Ranking nanobody variants against a Curtobacterium tail terminator

The target is the tail terminator from Curtobacterium, possibly one domain of it: MNVYGQWPNVERLLLTYLKQETGVTVYTETPSNLETRVPAVVVERIPGGFGEDYEKTFVVDVTAFAATRGAVWDLVQKLEVAMVRCPLFDEVREPDSFGMVAYSNPALRRAVGTYELDARPQ

The binder, a nanobody numbered sequentially along its chain, starts from this template: EVQLVESGGGLVQPGRSLTLSCAASGFTVGNSLLGWYRQAPGKQRELVAAIGVLLTIYADSVKGRFTISRDNAKNSIYLQMNSLRPEDTALYYCARIDYGQEGEKLVWGQGTQVTVSS

Co-folded model of the target and the binder:
């Protein structure tokens, strides 16, 4: 059993941290009326992650949404700094850089980055 | 039902210390995400510190000076504020932080005033 035991406990503190660092609302899933909520961040744990005896890795997608490409990249810059500095994890690895990803609503822009987050051993 | 009652605010000189308390009822603090927020005149409320089950986070402006803690037996959280500065002057709120489909939802206390002045 790792120090974090349960992702939902880590998730809530991560969401609070990211709201602090970016100034925007952070969600665990894309909200239904997103166009009225941008700029926004969505954090979703995805399948993956491996643990050695004393280490556990969470894999998460961090998505930035905004009305313009420029606003997305401004939010991404804040996210990149915040994730690297996050005190909740032993290590934060960004295996890929944020990339612009098409979204079904053409009034919106999004960029997605996938992070590997190593839980602190207990 | 659910209540958060802050206390310990007051007028203090710069460089001095103050401890805020938040007594909770209607829920158990040990299973909750709680935080201290502050609102200076003319500004929006901002997070000062949050405490989850195992970990804490702090605003950059208070790191190294403020410490959040929890006492499960008293169902309370605290904010130890050291090396106080005039810019720490604000109404301080205890809050329970919940998450739902609308994102963050906060249950607020009434607040306690901290004034740092010569």
């Amino acid at each position: 059993m790792n120090v974090y035991g349960q992702w939902p406990n880590v998730e809530r503190l991560l969401l609070t941290y990211l709201k602090q660092e970016t100034g925007v609302t952070v969600y665990t899933e894309t909200p239904s009326n997103l166009e009225t909520r941008v700029p926004a961040v969505v954090v979703e744990r995805i399948p993956g992650g491996f643990g050695e005896d004393y280490e556990k890795t969470f894999v998460v997608d961090v998505t930035a949404f905004a009305a313009t490409r420029g606003a997305v990249w401004d939010l991404v810059q804040k996210l990149e700094v915040a994730m690297v500095r996050c005190p909740l994890f032993d290590e934060v690895r960004e295996p890929d850089s944020f990339g612009m990803v098409a979204y079904s609503n053409p009034a919106l822009r999004r960029a997605v980055g996938t992070y590997e987050l190593d839980a602190r051993p207990q | 039902e659910v209540q958060l009652v802050e206390s310990g605010g007051g007028l203090v000189q710069p460089g001095r210390s103050l401890t805020l308390s938040c007594a909770a009822s209607g829920f158990t603090v040990g299973n909750s995400l709680l935080g201290w927020y502050r609102q200076a005149p003319g500004k929006q409320r901002e997070l000062v510190a949050a405490i989850g089950v195992l970990l804490t986070i702090y605003a950059d402006s208070v790191k190294g000076r403020f410490t959040i803690s929890r006492d499960n037996a008293k169902n309370s959280i605290y904010l130890q504020m050291n090396s106080l500065r005039p810019e720490d002057t604000a109404l301080y709120y205890c809050a329970r932080i919940d998450y739902g489909q609308e994102g963050e939802k906060l249950v607020w206390g009434q607040g306690t005033q901290v004034t740092v002045s010569s």

All structures and binding changes here come from a computer's assessment of predicted interfaces, and none is measured.

We begin with Tyr99Phe in the binder's CDR3 loop. The tyrosine rests against the target's helical Arg12 and Leu15 and hydrogen-bonds to Thr16, including its backbone. What is your verdict: tighter, looser or the same predicted binding?

Result: Looser, by prediction. No reliable binding arrangement emerges, and the template stays. Phenylalanine keeps the ring but lacks the hydroxyl, which suggests that hydrogen bonding to target Thr16 matters.

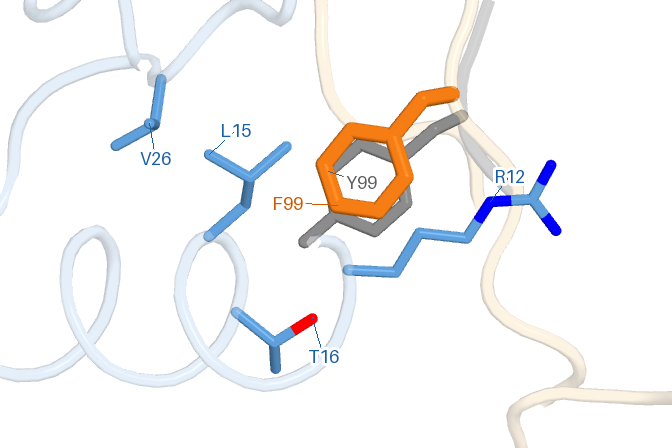
Tyr99Phe is shown with the old side chain gray, the new one orange, and target Arg12, Leu15, Thr16 and Val26 blue. Here and below, any dashes link polar atoms that lie close in one sampled model; some don't hold up in repeat predictions, and the text doesn't count them.

Val53Gly removes a CDR2 side chain that only grazes target Asn9. Would you expect a better or a worse binder?

Result: A better binder, as modelled, and it becomes the template. Gly53 still just brushes Asn9, but binder Leu54 now meets target Gln122, and binder Leu55 meets target Val10 and Leu13. Glycine's flexible backbone may let these neighbours settle closer.

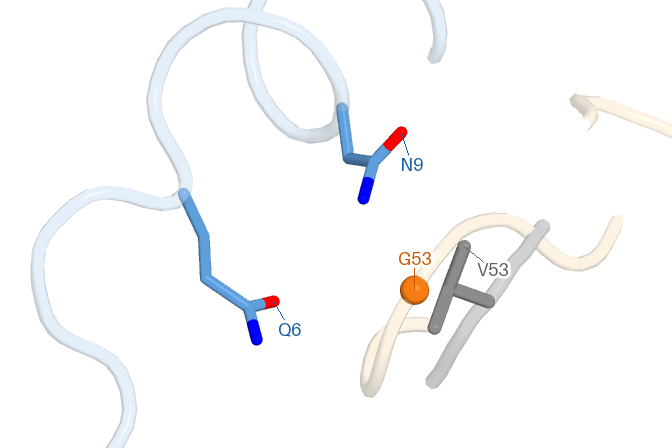
Val53Gly appears beside target Gln6 and Asn9.

Ile57Gly removes another CDR2 side chain, one lying against target Leu13, Thr16, Tyr17 and Leu88. What does this do to predicted binding?

Result: It greatly weakens predicted binding, so Ile57 stays. The nanobody cannot be placed with confidence, probably because glycine leaves a largely hydrophobic patch uncovered.

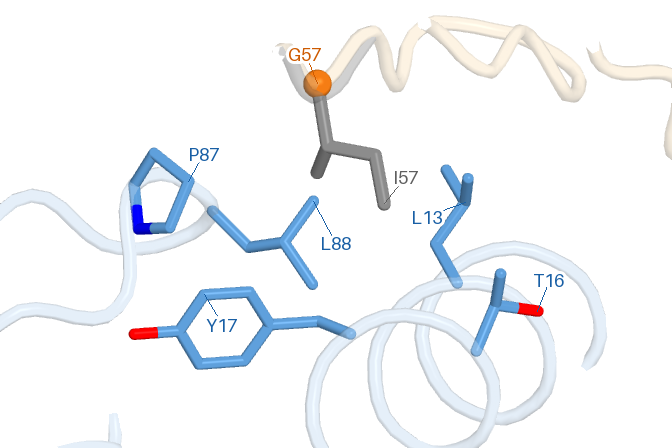
Ile57Gly is laid onto the template's pose near target Leu13, Thr16, Tyr17 and Leu88.

Tyr99Trp enlarges the binder ring that touches target Arg12 and Leu15 and hydrogen-bonds to Thr16. Is this variant expected to hold on more tightly?

Result: Seemingly not; its computed grip stays similar, and the template keeps tyrosine. Tryptophan contacts target Arg12, Leu15, Thr16, Lys19 and Val26, with hydrogen bonds to Thr16 and the Arg12 backbone. Unlike phenylalanine, both tolerated rings can donate a hydrogen bond, which may count for more than size.

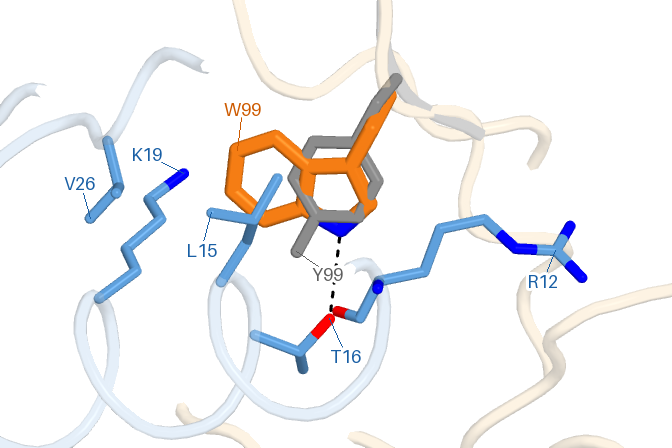
Tyr99Trp sits among target Arg12, Leu15, Thr16, Lys19 and Val26.

In CDR2, Leu55Lys replaces a leucine nestled against target Val10, Leu13 and Leu88. Your call on the prediction: tighter, looser or the same?

Result: Far looser in the model, with no dependable pose, so leucine is retained. Burying a charge among these nonpolar side chains would likely cost lysine its water without supplying a partner.

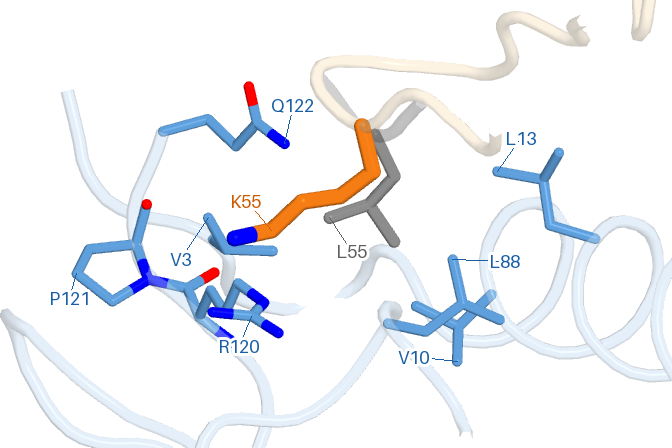
Leu55Lys is overlaid on the template's pose, with target residues including Val10, Leu13 and Leu88.

Glu102Asp shortens a CDR3 side chain that forms a salt bridge with target Arg37. Could you judge whether the modelled binder gets better or worse?

Result: Neither; predicted binding stays comparable, and the template is unchanged. Aspartate still pairs with Arg37, so the shorter reach apparently suffices. Elsewhere, binder Leu47 gains a backbone hydrogen bond with target Gln20, while binder Leu55 loses its packing against target Leu88.

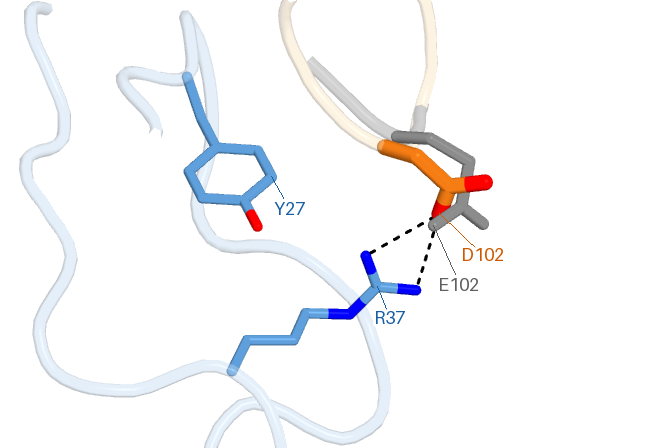
Glu102Asp is drawn with target Tyr27 and Arg37.

This round, Gly52Ser adds a small polar side chain where CDR2 scarcely reaches target Asn9 and Leu13. What happens to computed binding?

Result: Computed binding strengthens, and Ser52 joins Gly53 in the template. Serine hydrogen-bonds to target Asn9 and Arg12 and tucks against Leu13. It seems small enough to fit beside the helix while offering those polar groups a partner.

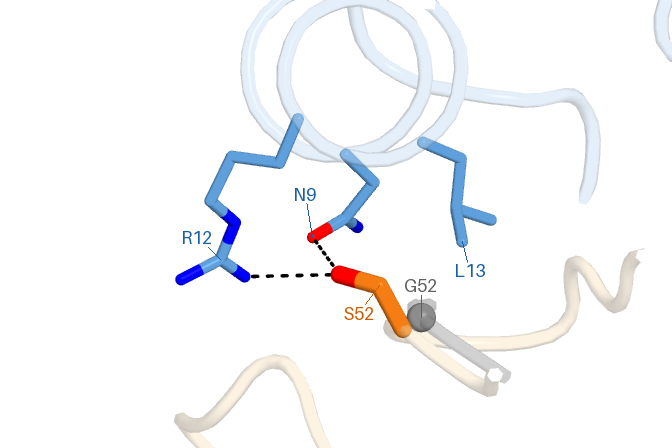
Gly52Ser is shown next to target Asn9, Arg12 and Leu13.

Over in CDR1, Leu33Lys changes a residue that leans on target Arg12 and Leu13. Does this variant grip more tightly in the model?

Result: Seemingly not; its predicted grip loosens sharply, and Leu33 stays. No convincing complex is found. Leucine suits the hydrocarbon parts of both target residues, whereas lysine probably brings a repelling positive charge near Arg12.

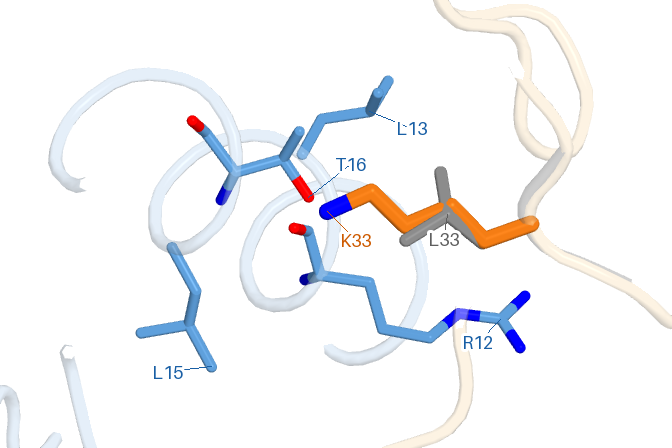
Leu33Lys is placed on the template's pose beside target Arg12, Leu13, Leu15 and Thr16.

Leu54Gln swaps in a polar side chain for a CDR2 leucine that now only skims target Gln122. Should we expect tighter, looser or unchanged binding?

Result: Tighter, as predicted by the model, and Gln54 is carried forward. Glutamine touches Gln122 just as lightly, so the contacts do not explain the gain. Perhaps a polar residue is more comfortable at the edge of the interface.

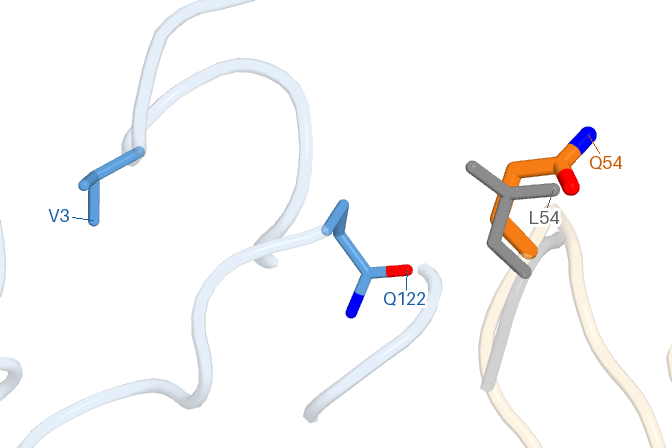
Leu54Gln appears with target Val3 and Gln122.

Glu102Asp returns, now on a template carrying Ser52 and Gln54, where the glutamate still pairs with target Arg37. Would you predict a better or a worse binder in this setting?

Result: Neither; computed binding is again comparable, and glutamate remains. The salt bridge survives, and binder Ile57 picks up contact with target Thr16. Charge appears to matter more here than exact length.

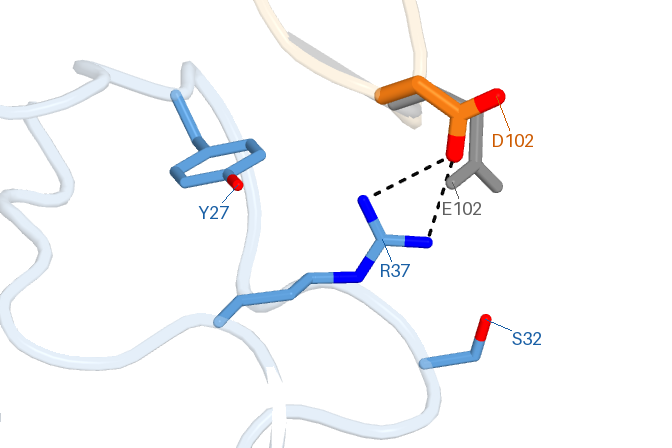
Glu102Asp is pictured with target Tyr27, Ser32 and Arg37.

Gln54Asn shortens the binder amide that lightly touches target Gln122. What does this mutation do to modelled binding?

Result: Nothing notable; predicted binding holds steady, and the template keeps Gln54. Asparagine rests against target Tyr4 instead. Two amides faring alike with different contacts fits the idea that polarity counts here more than any particular partner.

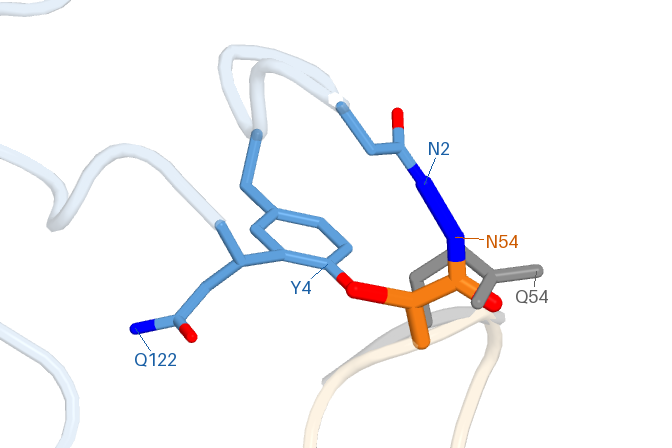
Gln54Asn is shown near target Asn2, Tyr4 and Gln122.

Ile97Val trims one carbon from a CDR3 residue in marginal contact with target Thr16. Is the variant predicted to hold the target more tightly?

Result: Seemingly not; its modelled grip is similar, and Ile97 stays. Valine likewise grazes Thr16, against which binder Ile57 now packs. The missing carbon probably contributes little to the interface.

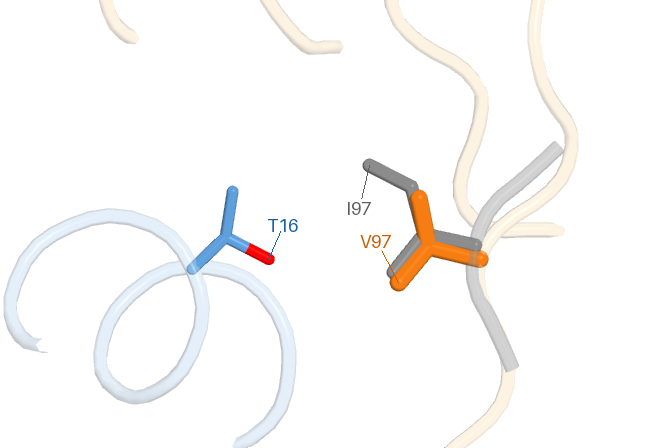
Ile97Val is drawn beside target Thr16.

Ile51Thr puts a smaller, more polar residue at a CDR2 position that hardly reaches target Leu13. Your verdict on predicted binding: tighter, looser or the same?

Result: Looser, as computed, so isoleucine is kept. Thr51 makes no consistent target contact. Although binder Glu104 gains packing against target Lys19, binder Ser52 loses its hydrogen bonds to target Asn9 and Arg12, and binder Leu47 loses its backbone bond with target Gln20. Ile51 may therefore work indirectly, bracing the loop so that its neighbours line up.

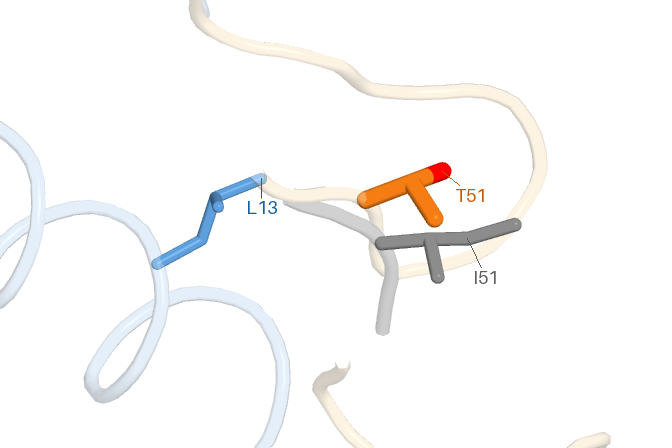
Ile51Thr appears alongside target Leu13.

Ser52Trp sets a large ring where the binder's serine hydrogen-bonds to target Asn9 and Arg12 and touches Leu13. How would you assess it: a better or a worse binder in the model?

Result: A worse binder, by prediction, and serine stays. Tryptophan lies against target Gln6 and Asn9 but makes neither hydrogen bond. Binder Leu47 loses its contact with target Thr16 and its bond with Gln20, while binder Asp60 comes near the like-charged target Glu21. Such distant changes suggest that the ring shifts the whole nanobody.

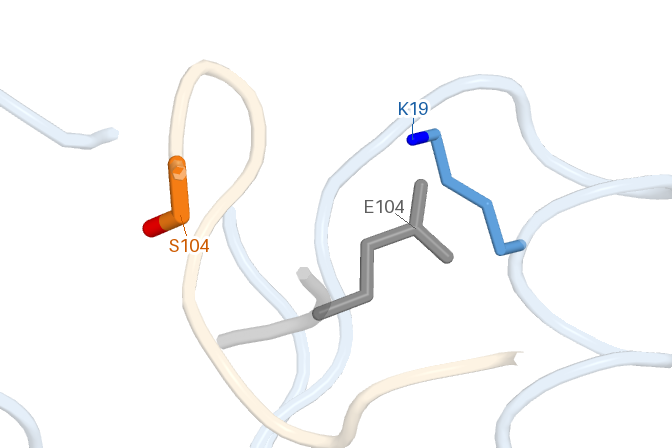
Ser52Trp is shown with target residues including Gln6, Asn9, Arg12 and Leu13.

In CDR3, Glu104Ser exchanges the salt-bridge partner of target Lys19 for a short, neutral residue. What is the expected effect on binding?

Result: Predicted binding weakens severely, no trustworthy pose emerges, and Glu104 is retained. Serine has neither the charge nor the reach of glutamate, so losing the bridge is the likely cause.

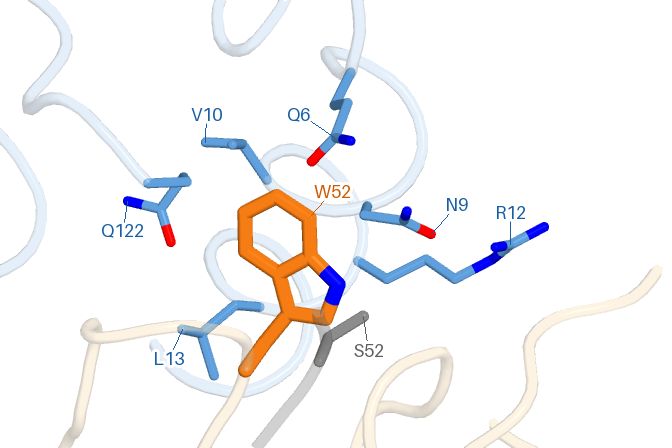
Glu104Ser is superimposed on the template's pose beside target Lys19.

Glu102Pro puts proline in place of the binder glutamate paired with target Arg37. Does this variant hold on more tightly in the prediction?

Result: Seemingly not; its computed grip is much looser, its placement is uncertain, and the template stands. Proline cannot form the salt bridge that both acids make, and it also constrains the backbone. Either effect could be responsible.

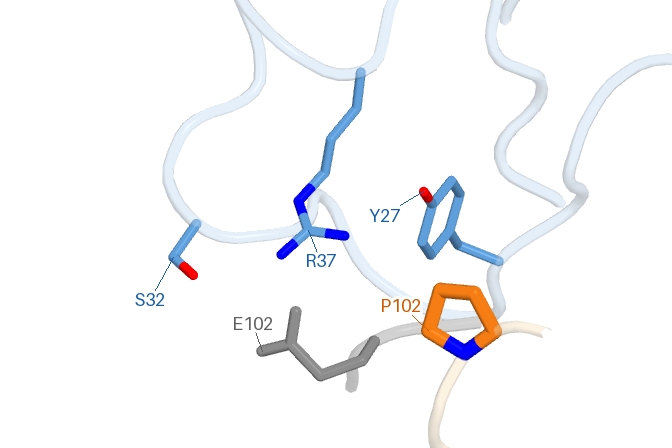
Glu102Pro is laid onto the template's pose near target Tyr27, Ser32 and Arg37.

The best design of the series carries Gly52Ser, Val53Gly and Leu54Gln, and is predicted to bind far better than the start, with a confidently modelled interface: EVQLVESGGGLVQPGRSLTLSCAASGFTVGNSLLGWYRQAPGKQRELVAAISGQLTIYADSVKGRFTISRDNAKNSIYLQMNSLRPEDTALYYCARIDYGQEGEKLVWGQGTQVTVSS

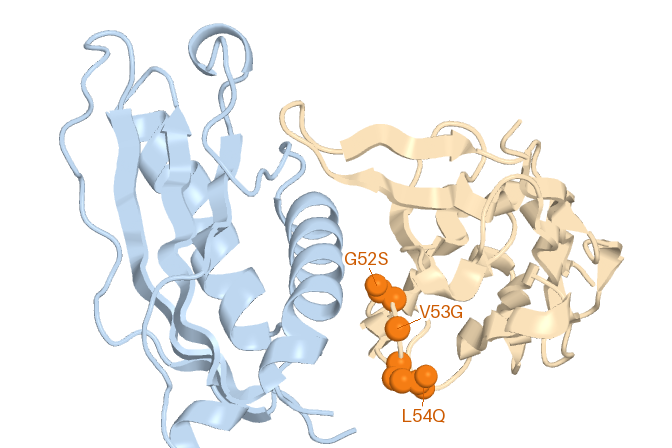
The whole final complex shows the target in pale blue, the binder in pale orange, and side chains that differ from the start as orange spheres.

So what does this target want from a binder? The predictions favor hydrophobic side chains at binder positions 33, 55 and 57, gathered around target Leu13 and its neighbours. At position 99 they favor an aromatic residue able to hydrogen-bond to target Thr16, either tyrosine or tryptophan. They also favor acids facing the target's positive charges: glutamate or aspartate at 102 for Arg37, and glutamate at 104 for Lys19.

Within CDR2, the preferred pattern is isoleucine at 51, apparently as a support, a small serine at 52 to bond with target Asn9 and Arg12, glycine at 53 and a polar amide at 54. The predictions argue against lysine at 33 or 55, stripping the side chain from 57, a bulky ring at 52, a ring without a hydrogen-bond donor at 99, and giving up either acid at 102 or 104.